# A nanobody interface, mutation by mutation

The target is 30S ribosomal protein S6--L-glutamate ligase from Nitrospirota, or possibly one domain of it.

Target sequence: MTKKVAVLVRDRQHEALRMAVGLTLADNSVSVFVMDTRLASDKNIEMSVETLGDMNAKIYSNNPENKFTQMATEEIAQALTEYDIVIPY

Starting nanobody, numbered sequentially along the chain: EVQLVESGGGLVQPGGSLRLSCAASGFTLSDNFSSWVRQAPGKGLEWIGRILPGGSVFYNPSLKSLVTISRDNSKNTLYLQMNSLRAEDTATYYCATDIQVYGGGYAPEYWGQGTTVTVSS

Folding the sequences together gives this model.
């Protein structure tokens, strides 16, 4: 049975994205929520985002500076109740 | 094959009502976040609302009193009910889901082709 996992990306962005990639490769349904801060644009983060896209993981953000599907903070809070596991970073 | 097909658009008089449909195939609609978005002629995209897999709905505050989003899981179909329509509601209406399309890096949403609503006397 596939687990539905939410990964919250805040301050520890590299670690959060590495976890998200690993969970996706382990055949979980992964959604990434980039919370509040602008996602850094270094090569490792860019590779992780590209890998997540190739593996069909979903990426959202409440910060319009991030070019992902936009969700307001209140909407994200409700959405998180629908996940089996929530991993905050 | 993943498809989203909007229907139900057309000409409607001001003050009227209309229900748009978005039939999904190739995936289970209720496993995904689904949205309605519209684009008036010559304008940008305007988000209408989103329904979550569990059925909770979030609306654009400026449209909240005019629209209702619902989903019929047995028909794998998303609906947009619009009431008290005004000329400014003239737009192409799209449904979109967060279903993933394999390959090509990150893509935020998969979109239907749209259905056009014209509100005019």
């Amino acid at each position: 049975m596939t687990k539905k996992v939410a990964v919250l990306v805040r301050d520890r962005q590299h670690e959060a994205l590495r976890m998200a990639v690993g969970l996706t490769l382990a055949d979980n349904s992964v959604s990434v929520f980039v919370m509040d801060t602008r996602l850094a644009s270094d090569k490792n983060i860019e590779m992780s985002v590209e890998t997540l896209g190739d593996m069909n993981a979903k990426i959202y953000s409440n910060n319009p500076e991030n070019k992902f599907t936009q969700m307001a903070t209140e909407e994200i809070a409700q959405a998180l109740t629908e996940y089996d596991i929530v991993i905050p970073y | 094959e993943v498809q989203l097909v909007e229907s139900g658009g057309g000409l409607v008089q001001p003050g009227g009502s209309l229900r748009l449909s978005c039939a999904a195939s190739g995936f289970t609609l209720s496993d995904n976040f689904s949205s309605w978005v519209r684009q008036a002629p010559g304008k940008g995209l305007e988000w209408i609302g989103r329904i979550l897999p569990g059925g909770s709905v979030f609306y654009n505050p400026s449209l909240k009193s005019l629209v209702t989003i619902s989903r019929d899981n047995s028909k794998n179909t998303l609906y947009l009910q619009m009431n008290s329509l005004r000329a400014e509601d003239t737009a192409t209406y799209y449904c979109a889901t967060d279903i993933q399309v394999y390959g090509g890096g990150y893509a935020p949403e998969y979109w239907g082709q749209g259905t056009t609503v014209t509100v005019s006397s």

All structures and binding outcomes here are computed predictions, and none has been measured.

## The CDR2 flank and the target helix

Design 1 introduces S56N and F58Y, which are predicted to make the binder inferior to the working design, the best sequence so far and at this point the starting one. Beforehand, binder S56 hydrogen bonds to target Q78, while binder F58 lies against E74, E75 and Q78 on a target helix. The variant cannot be placed reliably, so its contacts are unknown. Larger side chains may fit this flank less well, but neither mutation can be blamed alone, and both are dropped.

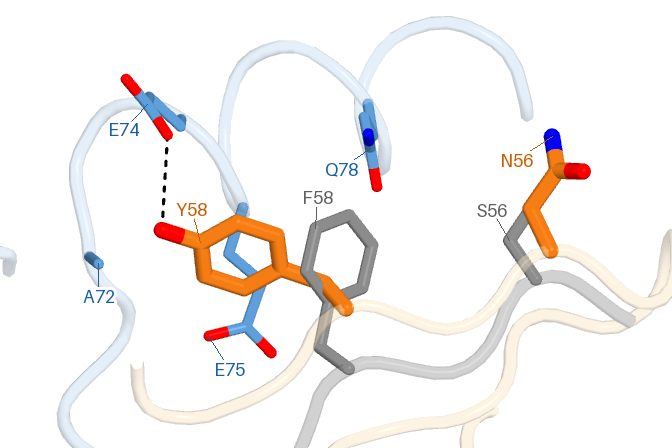
Binder F58Y and S56N, with old side chains in gray, new ones in orange, and target A72, E74, E75 and Q78 in blue. Throughout, dashed lines are the polar contacts of just the one model drawn; the description keeps to bonds found in a majority of the models.

Carrying S56D and D98N, design 2 is expected to be greatly impaired in binding relative to the working design. Binder D98, in CDR3, forms a salt bridge with target K58 and a hydrogen bond with target Y60. Asparagine keeps the shape but loses the charge, while aspartate at binder position 56 brings a negative charge toward an acidic helix. Either could hurt, and no dependable complex emerges to distinguish them.

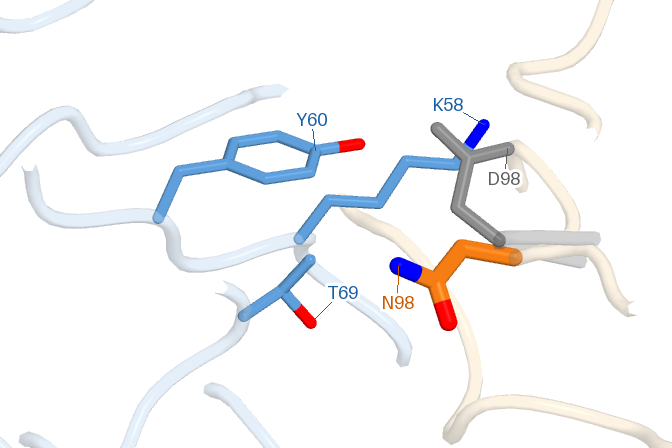
Binder D98N, laid onto the earlier design's pose, with target K58, Y60 and T69.

## The CDR3 loop and the binder's phenylalanines

If G104I goes ahead, as in design 3, the working design is predicted to remain the better binder. Binder G104 only grazes target D54, so there is little direct contact to lose, yet the variant's position on the target becomes uncertain. Glycine allows backbone angles that branched isoleucine resists, and CDR3 may need that freedom here.

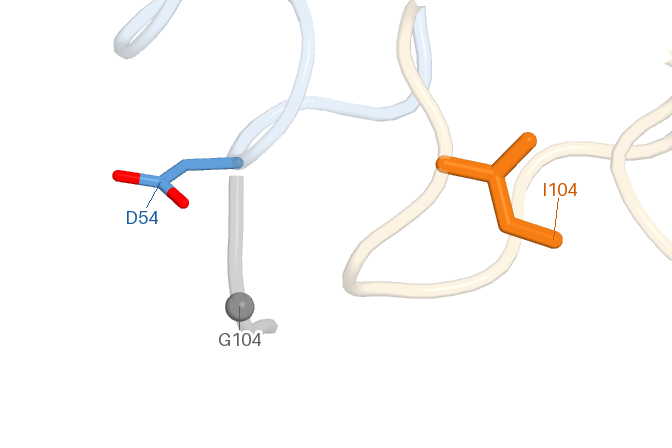
Binder G104I, overlaid on the earlier design's pose, with target D54.

Design 4 pairs F58Y with Q100P and, if tested, is expected to come out behind the working design. Binder F58 covers target E74, E75 and Q78, and binder Q100 rests against target N56. No trustworthy arrangement is found for the variant. Proline could distort CDR3 by restricting its backbone, but its effect cannot be separated from that of the tyrosine.

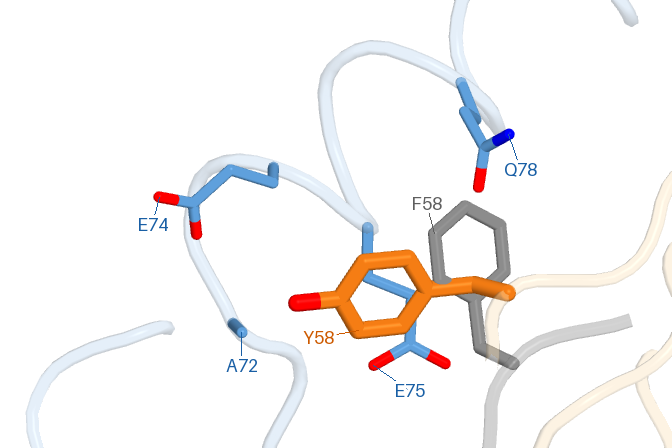
Binder F58Y with target A72, E74, E75 and Q78.

F58R, the sole mutation in design 5, is predicted to reduce affinity sharply compared with the working design. Arginine might seem a natural partner for target E74 and E75, but the variant has no well-defined binding mode. The phenylalanine ring probably supplies a flat surface for the carbon portions of those side chains, which a flexible, charged residue replaces poorly. Nearby opposite charges do not guarantee a useful salt bridge.

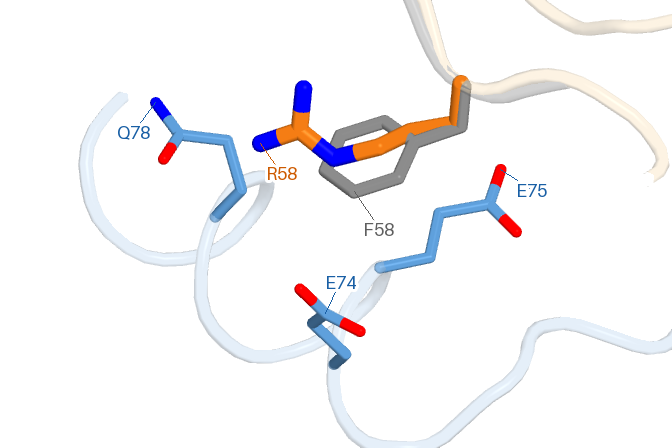
Binder F58R, laid onto the earlier design's pose, with target E74, E75 and Q78.

When V101S is introduced into the working design to give design 6, modelled binding is greatly weakened. Binder V101 merely brushes target N56, and the variant cannot be positioned with confidence, so the contacts do not explain the loss. Valine may help hold CDR3 in shape, and it stays.

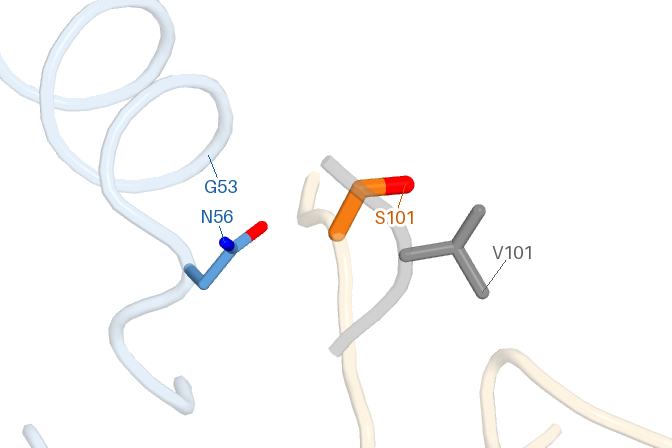
Binder V101S, overlaid on the earlier design's pose, with target G53 and N56.

In design 7, F33Y and G105Y make the binder inferior to the working design in predicted binding. Binder F33, in CDR1, sits on a largely hydrophobic patch of target Y60, M71 and A79, and the backbone of binder G105 hydrogen bonds to target D54. The new contacts are unresolved. Burying a hydroxyl in that patch could be costly, as could adding a ring to CDR3. The starting sequence remains the working design.

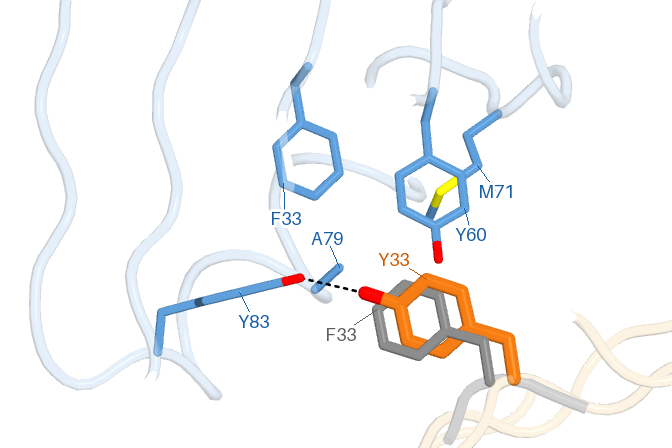
Binder F33Y with target Y60, M71, A79, Y83 and the target's own F33.

## Target E82 and the surrounding surface

With P53H and G105K, design 8 is predicted to be improved in binding, and it becomes the working design. In CDR2, binder P53 simply leaned on target E82. Histidine keeps that contact and adds hydrogen bonds to target K4 and E82, with its backbone also bonding to E82. Binder K105 loses the glycine's bond to target D54 and finds no lasting partner.

Elsewhere, the backbone of binder D31 now bonds to target K58 and binder R50 meets target M71, while binder S56 loses its hydrogen bond to target Q78. Giving the charged target K4 and E82 a polar partner is a plausible source of the gain, although the two mutations are not separated.

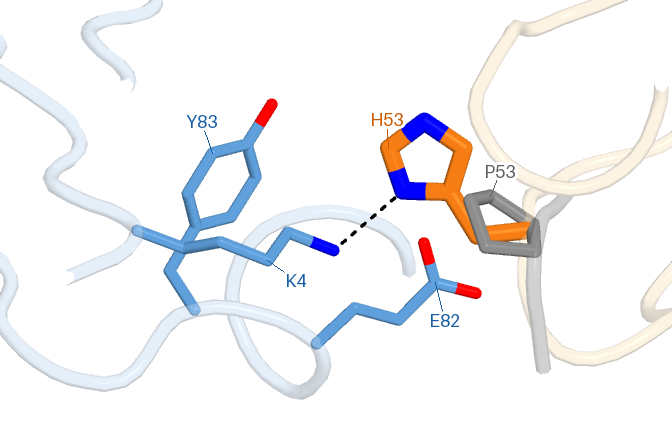
Binder P53H with target K4, E82 and Y83.

If D31I and D98E are adopted, as in design 9, the working design is expected to be the better binder by far. Binder D31 reaches target K58 through its backbone, and binder D98 engages target K58 and Y60. The variant yields no reliable complex. Glutamate keeps the charge, but its extra carbon may misalign the salt bridge. A hydrophobic residue at position 31 could also disturb CDR1.

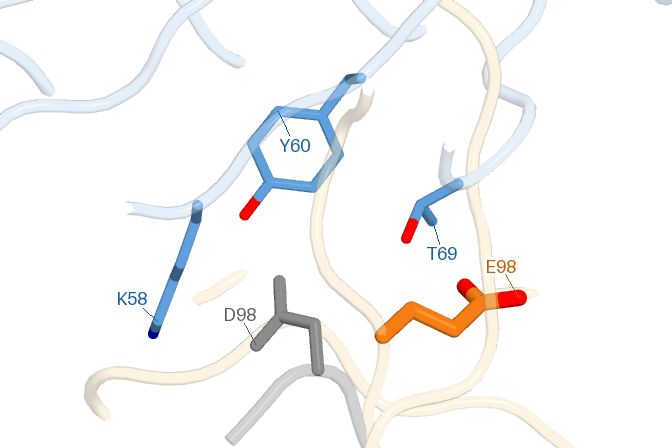
Binder D98E, laid onto the earlier design's pose, with target K58, Y60 and T69.

Design 10, with H53F and G104F, is predicted to finish behind the working design. Binder F53 touches target K4, E82 and Y83 and keeps the backbone bond to E82, but its ring cannot reproduce histidine's hydrogen bonds. Binder F104 makes no persistent contact. Binder Q100 leaves target N56, and binder Y106 trades target I59 for V49 and K67. Both lost polar bonds and a shifted CDR3 may contribute.

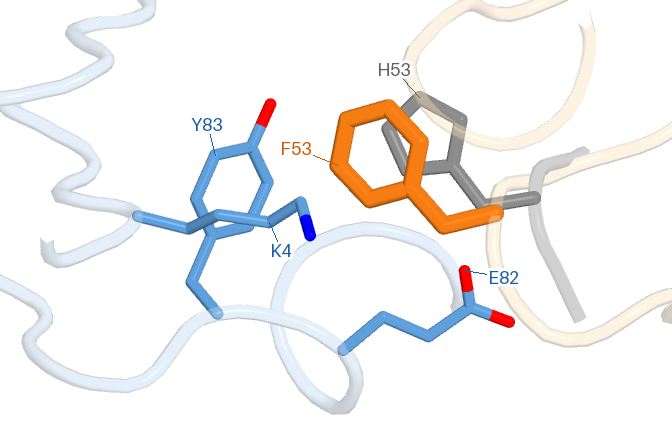
Binder H53F with target K4, E82 and Y83.

F33Y and R50Y, combined in design 11, are predicted to lower affinity far below that of the working design. Binder R50, in CDR2, forms a salt bridge with target E75, bonds to the backbone of target Q70 and lies against target M71, which binder F33 also touches. The variant's placement is uncertain. Tyrosine cannot supply arginine's charge, a likely cost, though the hydroxyl at binder position 33 may share the blame.

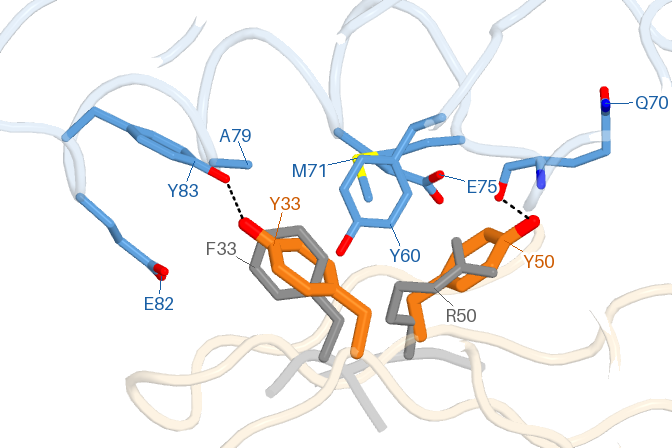
Binder F33Y and R50Y with target residues including Y60, Q70, M71, E75 and A79.

When S56N and F58Y enter the current working design as design 12, computed binding is weakened. Binder S56 by now only skims target Q78, and asparagine does little more, brushing Q78 and E82. Binder Y58 stays against target E74 and E75 but loses Q78, while binder Y106 loses its bond to the backbone of target T69. The new polar groups apparently earn no hydrogen bonds in return.

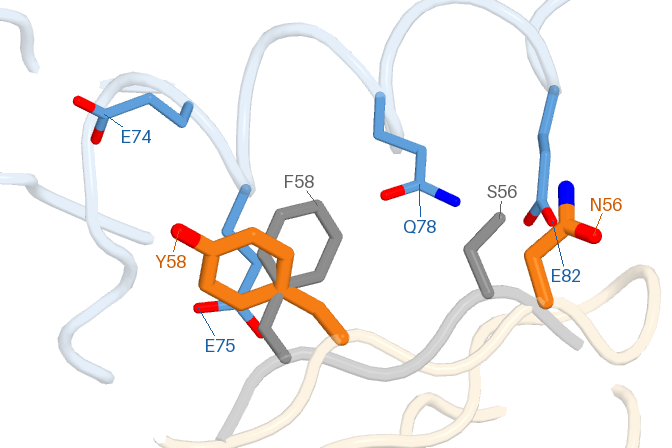
Binder F58Y and S56N with target E74, E75, Q78 and E82.

In terms of predicted binding, H53S makes design 13 superior to the working design, and it is carried forward. Serine keeps a side-chain hydrogen bond to target E82 but gives up histidine's other contacts, including the bond to target K4. The contacts alone therefore do not explain the gain. A small hydroxyl may satisfy the glutamate with less crowding than a ring, while offering a donor that proline and phenylalanine side chains lack.

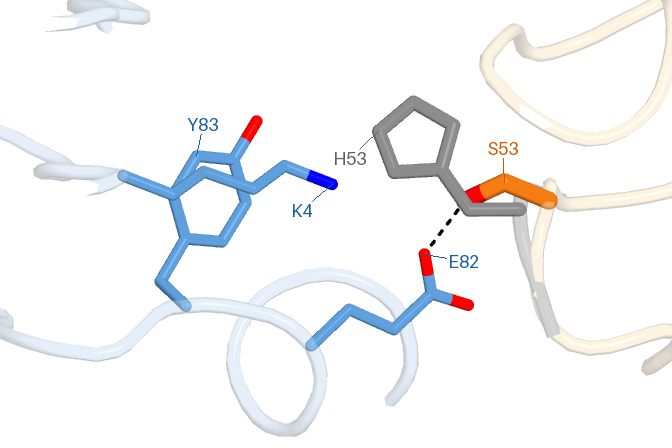
Binder H53S with target K4, E82 and Y83.

Carrying L52F and I99A, design 14 is improved in modelled binding and takes over as the working design. Binder L52 touched target Q78 and A79, whereas phenylalanine extends along the helix to E75 and E82 as well. Binder F33 gains target E82 and Y83, and binder R50 settles against target E75, though binder S56 slips from target Q78. In CDR3, A99 lightly meets target K58, where isoleucine had no stable contact. Fuller coverage of the helix is an appealing explanation, but I99A may also contribute.

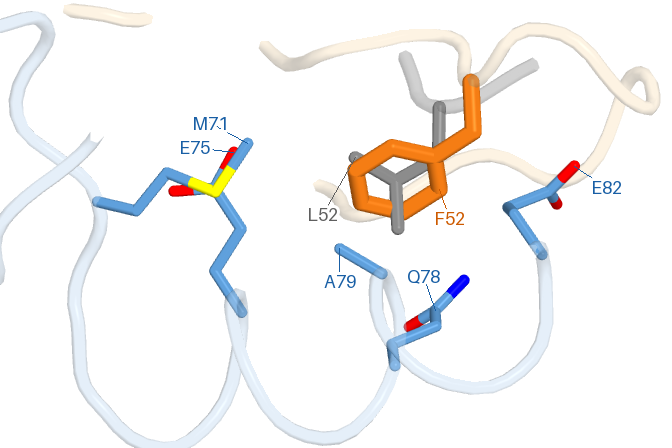
Binder L52F with target M71, E75, Q78, A79 and E82.

## The target's T69 loop and adjoining helix

If A107I goes ahead, as in design 15, the working design is expected to be roughly matched. Neither alanine nor isoleucine engages the target consistently at this CDR3 position. Some neighboring contacts disappear, including binder Q100 with target K58 and binder P108 with target F68, without evident cost. The position seems to tolerate bulk, but the mutation is not kept.

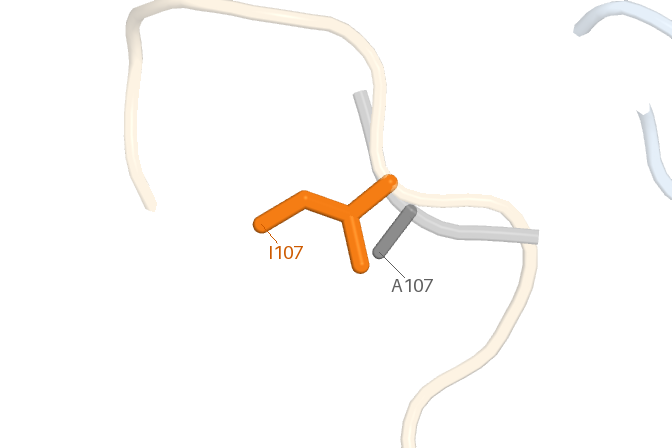
Binder A107I, with no target residue close enough to be drawn.

Design 16 combines Q100S and Y106I and is predicted to come out far behind the working design. Binder Y106 nestles against target I59 and F68 and hydrogen bonds to the I59 and T69 backbones and the T69 side chain. Isoleucine retains none of this, and binder S100 scarcely reaches target N56 and K58, where glutamine rested. The salt bridge from binder D98 to target K58 and the bond from binder R50 to target Q70 also vanish, suggesting that the disturbance spreads.

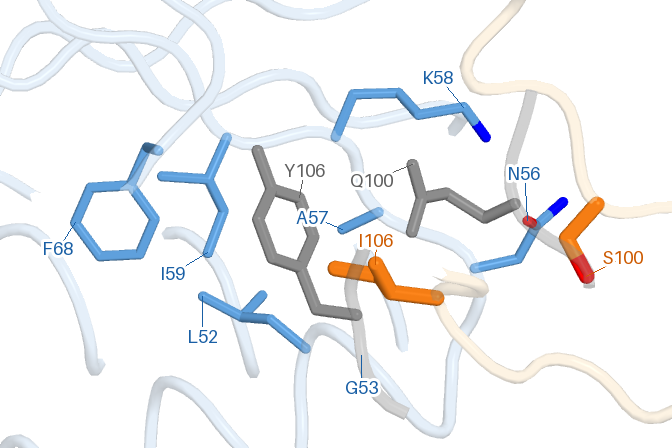
Binder Y106I and Q100S with target residues including N56, K58, I59 and F68.

R50Y and G54E, in design 17, are predicted to reduce affinity greatly compared with the working design. Tyrosine removes the charge that paired binder R50 with target E75. Binder G54 bonded through its backbone to target E82, so glutamate there may set two negative charges side by side. Without a credible bound structure, both explanations remain inferences.

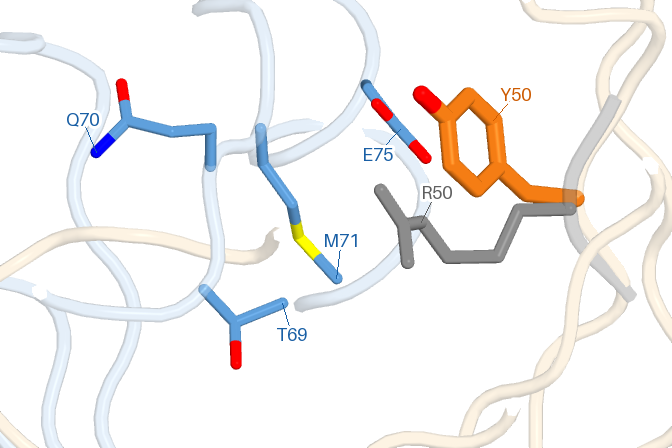
Binder R50Y, laid onto the earlier design's pose, with target T69, Q70, M71 and E75.

When Y106S alone is introduced into the working design, giving design 18, predicted binding is weakened. Serine only grazes target G53, abandoning target I59, F68 and T69. Binder P108 also releases F68 and T69, and binder D98 stops resting on target Y60, though it gains a backbone bond to target K58. A hydroxyl alone seems insufficient: tyrosine's ring probably provides both packing and the reach to deliver it.

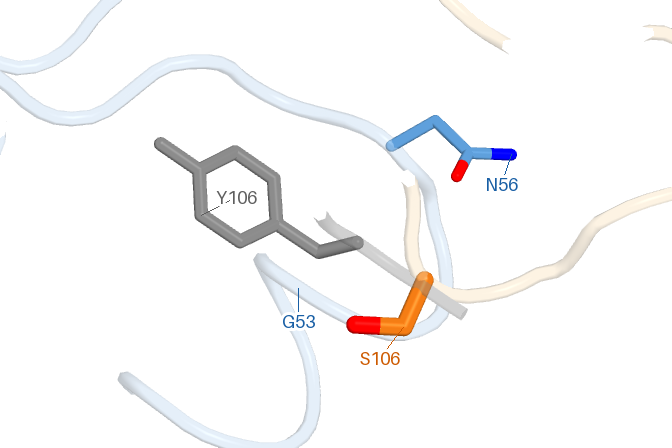
Binder Y106S, with the old binder laid onto the new pose, beside target G53 and N56.

F58Y and Y102R put design 19 about on par with the working design in predicted binding, and neither is kept. Binder Y58 covers target E74, E75 and Q78 as phenylalanine did, and binder position 102 only brushes target N56 with either residue. An aromatic ring may thus suffice at position 58. The earlier losses involving F58Y could reflect its partner mutations or the different backgrounds.

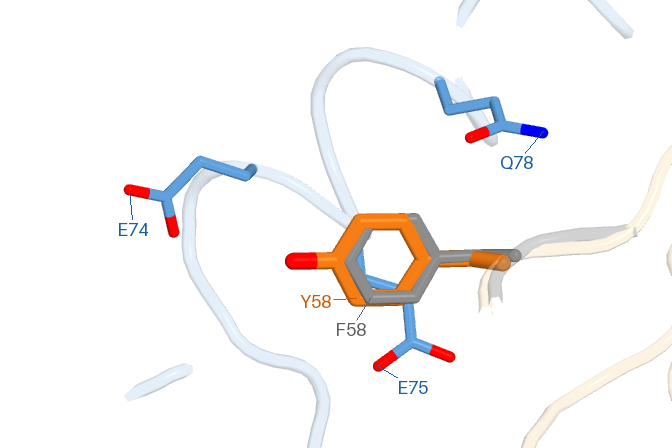
Binder F58Y with target E74, E75 and Q78.

## The whole interface

The best design overall is design 14, which differs from the start by L52F, P53S, I99A and G105K.

Final sequence: EVQLVESGGGLVQPGGSLRLSCAASGFTLSDNFSSWVRQAPGKGLEWIGRIFSGGSVFYNPSLKSLVTISRDNSKNTLYLQMNSLRAEDTATYYCATDAQVYGGKYAPEYWGQGTTVTVSS

It is predicted to bind far better than the starting nanobody, with moderate confidence in the modelled interface. In this complex, binder S53 hydrogen bonds to target K4 and E82, binder S56 to target E82, and the backbone of binder V57 to target Q78.

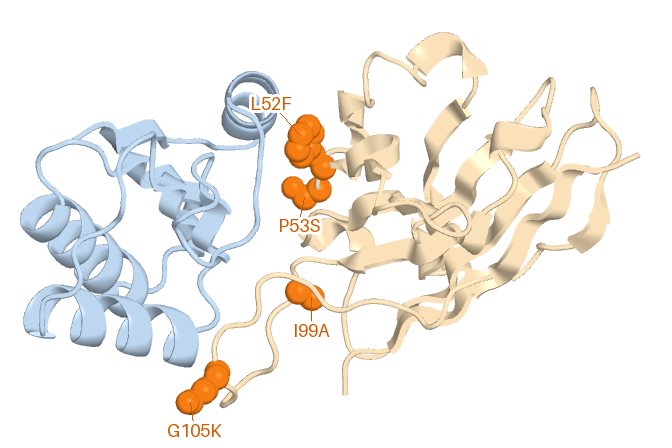
The whole final complex, with the target in pale blue, the binder in pale orange, and side chains that differ from the start as orange spheres.

Along the target helix from E74 to E82, the predictions favor aromatic packing surrounded by well-placed polar groups. Binder F33, F52 and F58 supply the rings, R50 supplies a positive charge for target E75, and the small S53, G54 and S56 offer hydrogen bonds to target E82. On the adjoining strand and loop, they favor a short acidic side chain at binder position 98 for target K58 and Y60, and tyrosine at binder position 106 for target I59, F68 and T69. Binder N32, Q100, P108 and E109 support this region.

The clearest changes to avoid, each predicted to weaken binding on its own, are F58R, V101S, G104I and Y106S, so even CDR3 residues with little target contact deserve care. Paired mutations argue more tentatively against replacing binder R50, D98 or Q100, adding a hydroxyl to F33, or putting acidic side chains at binder positions 54 and 56 beside the acidic target helix.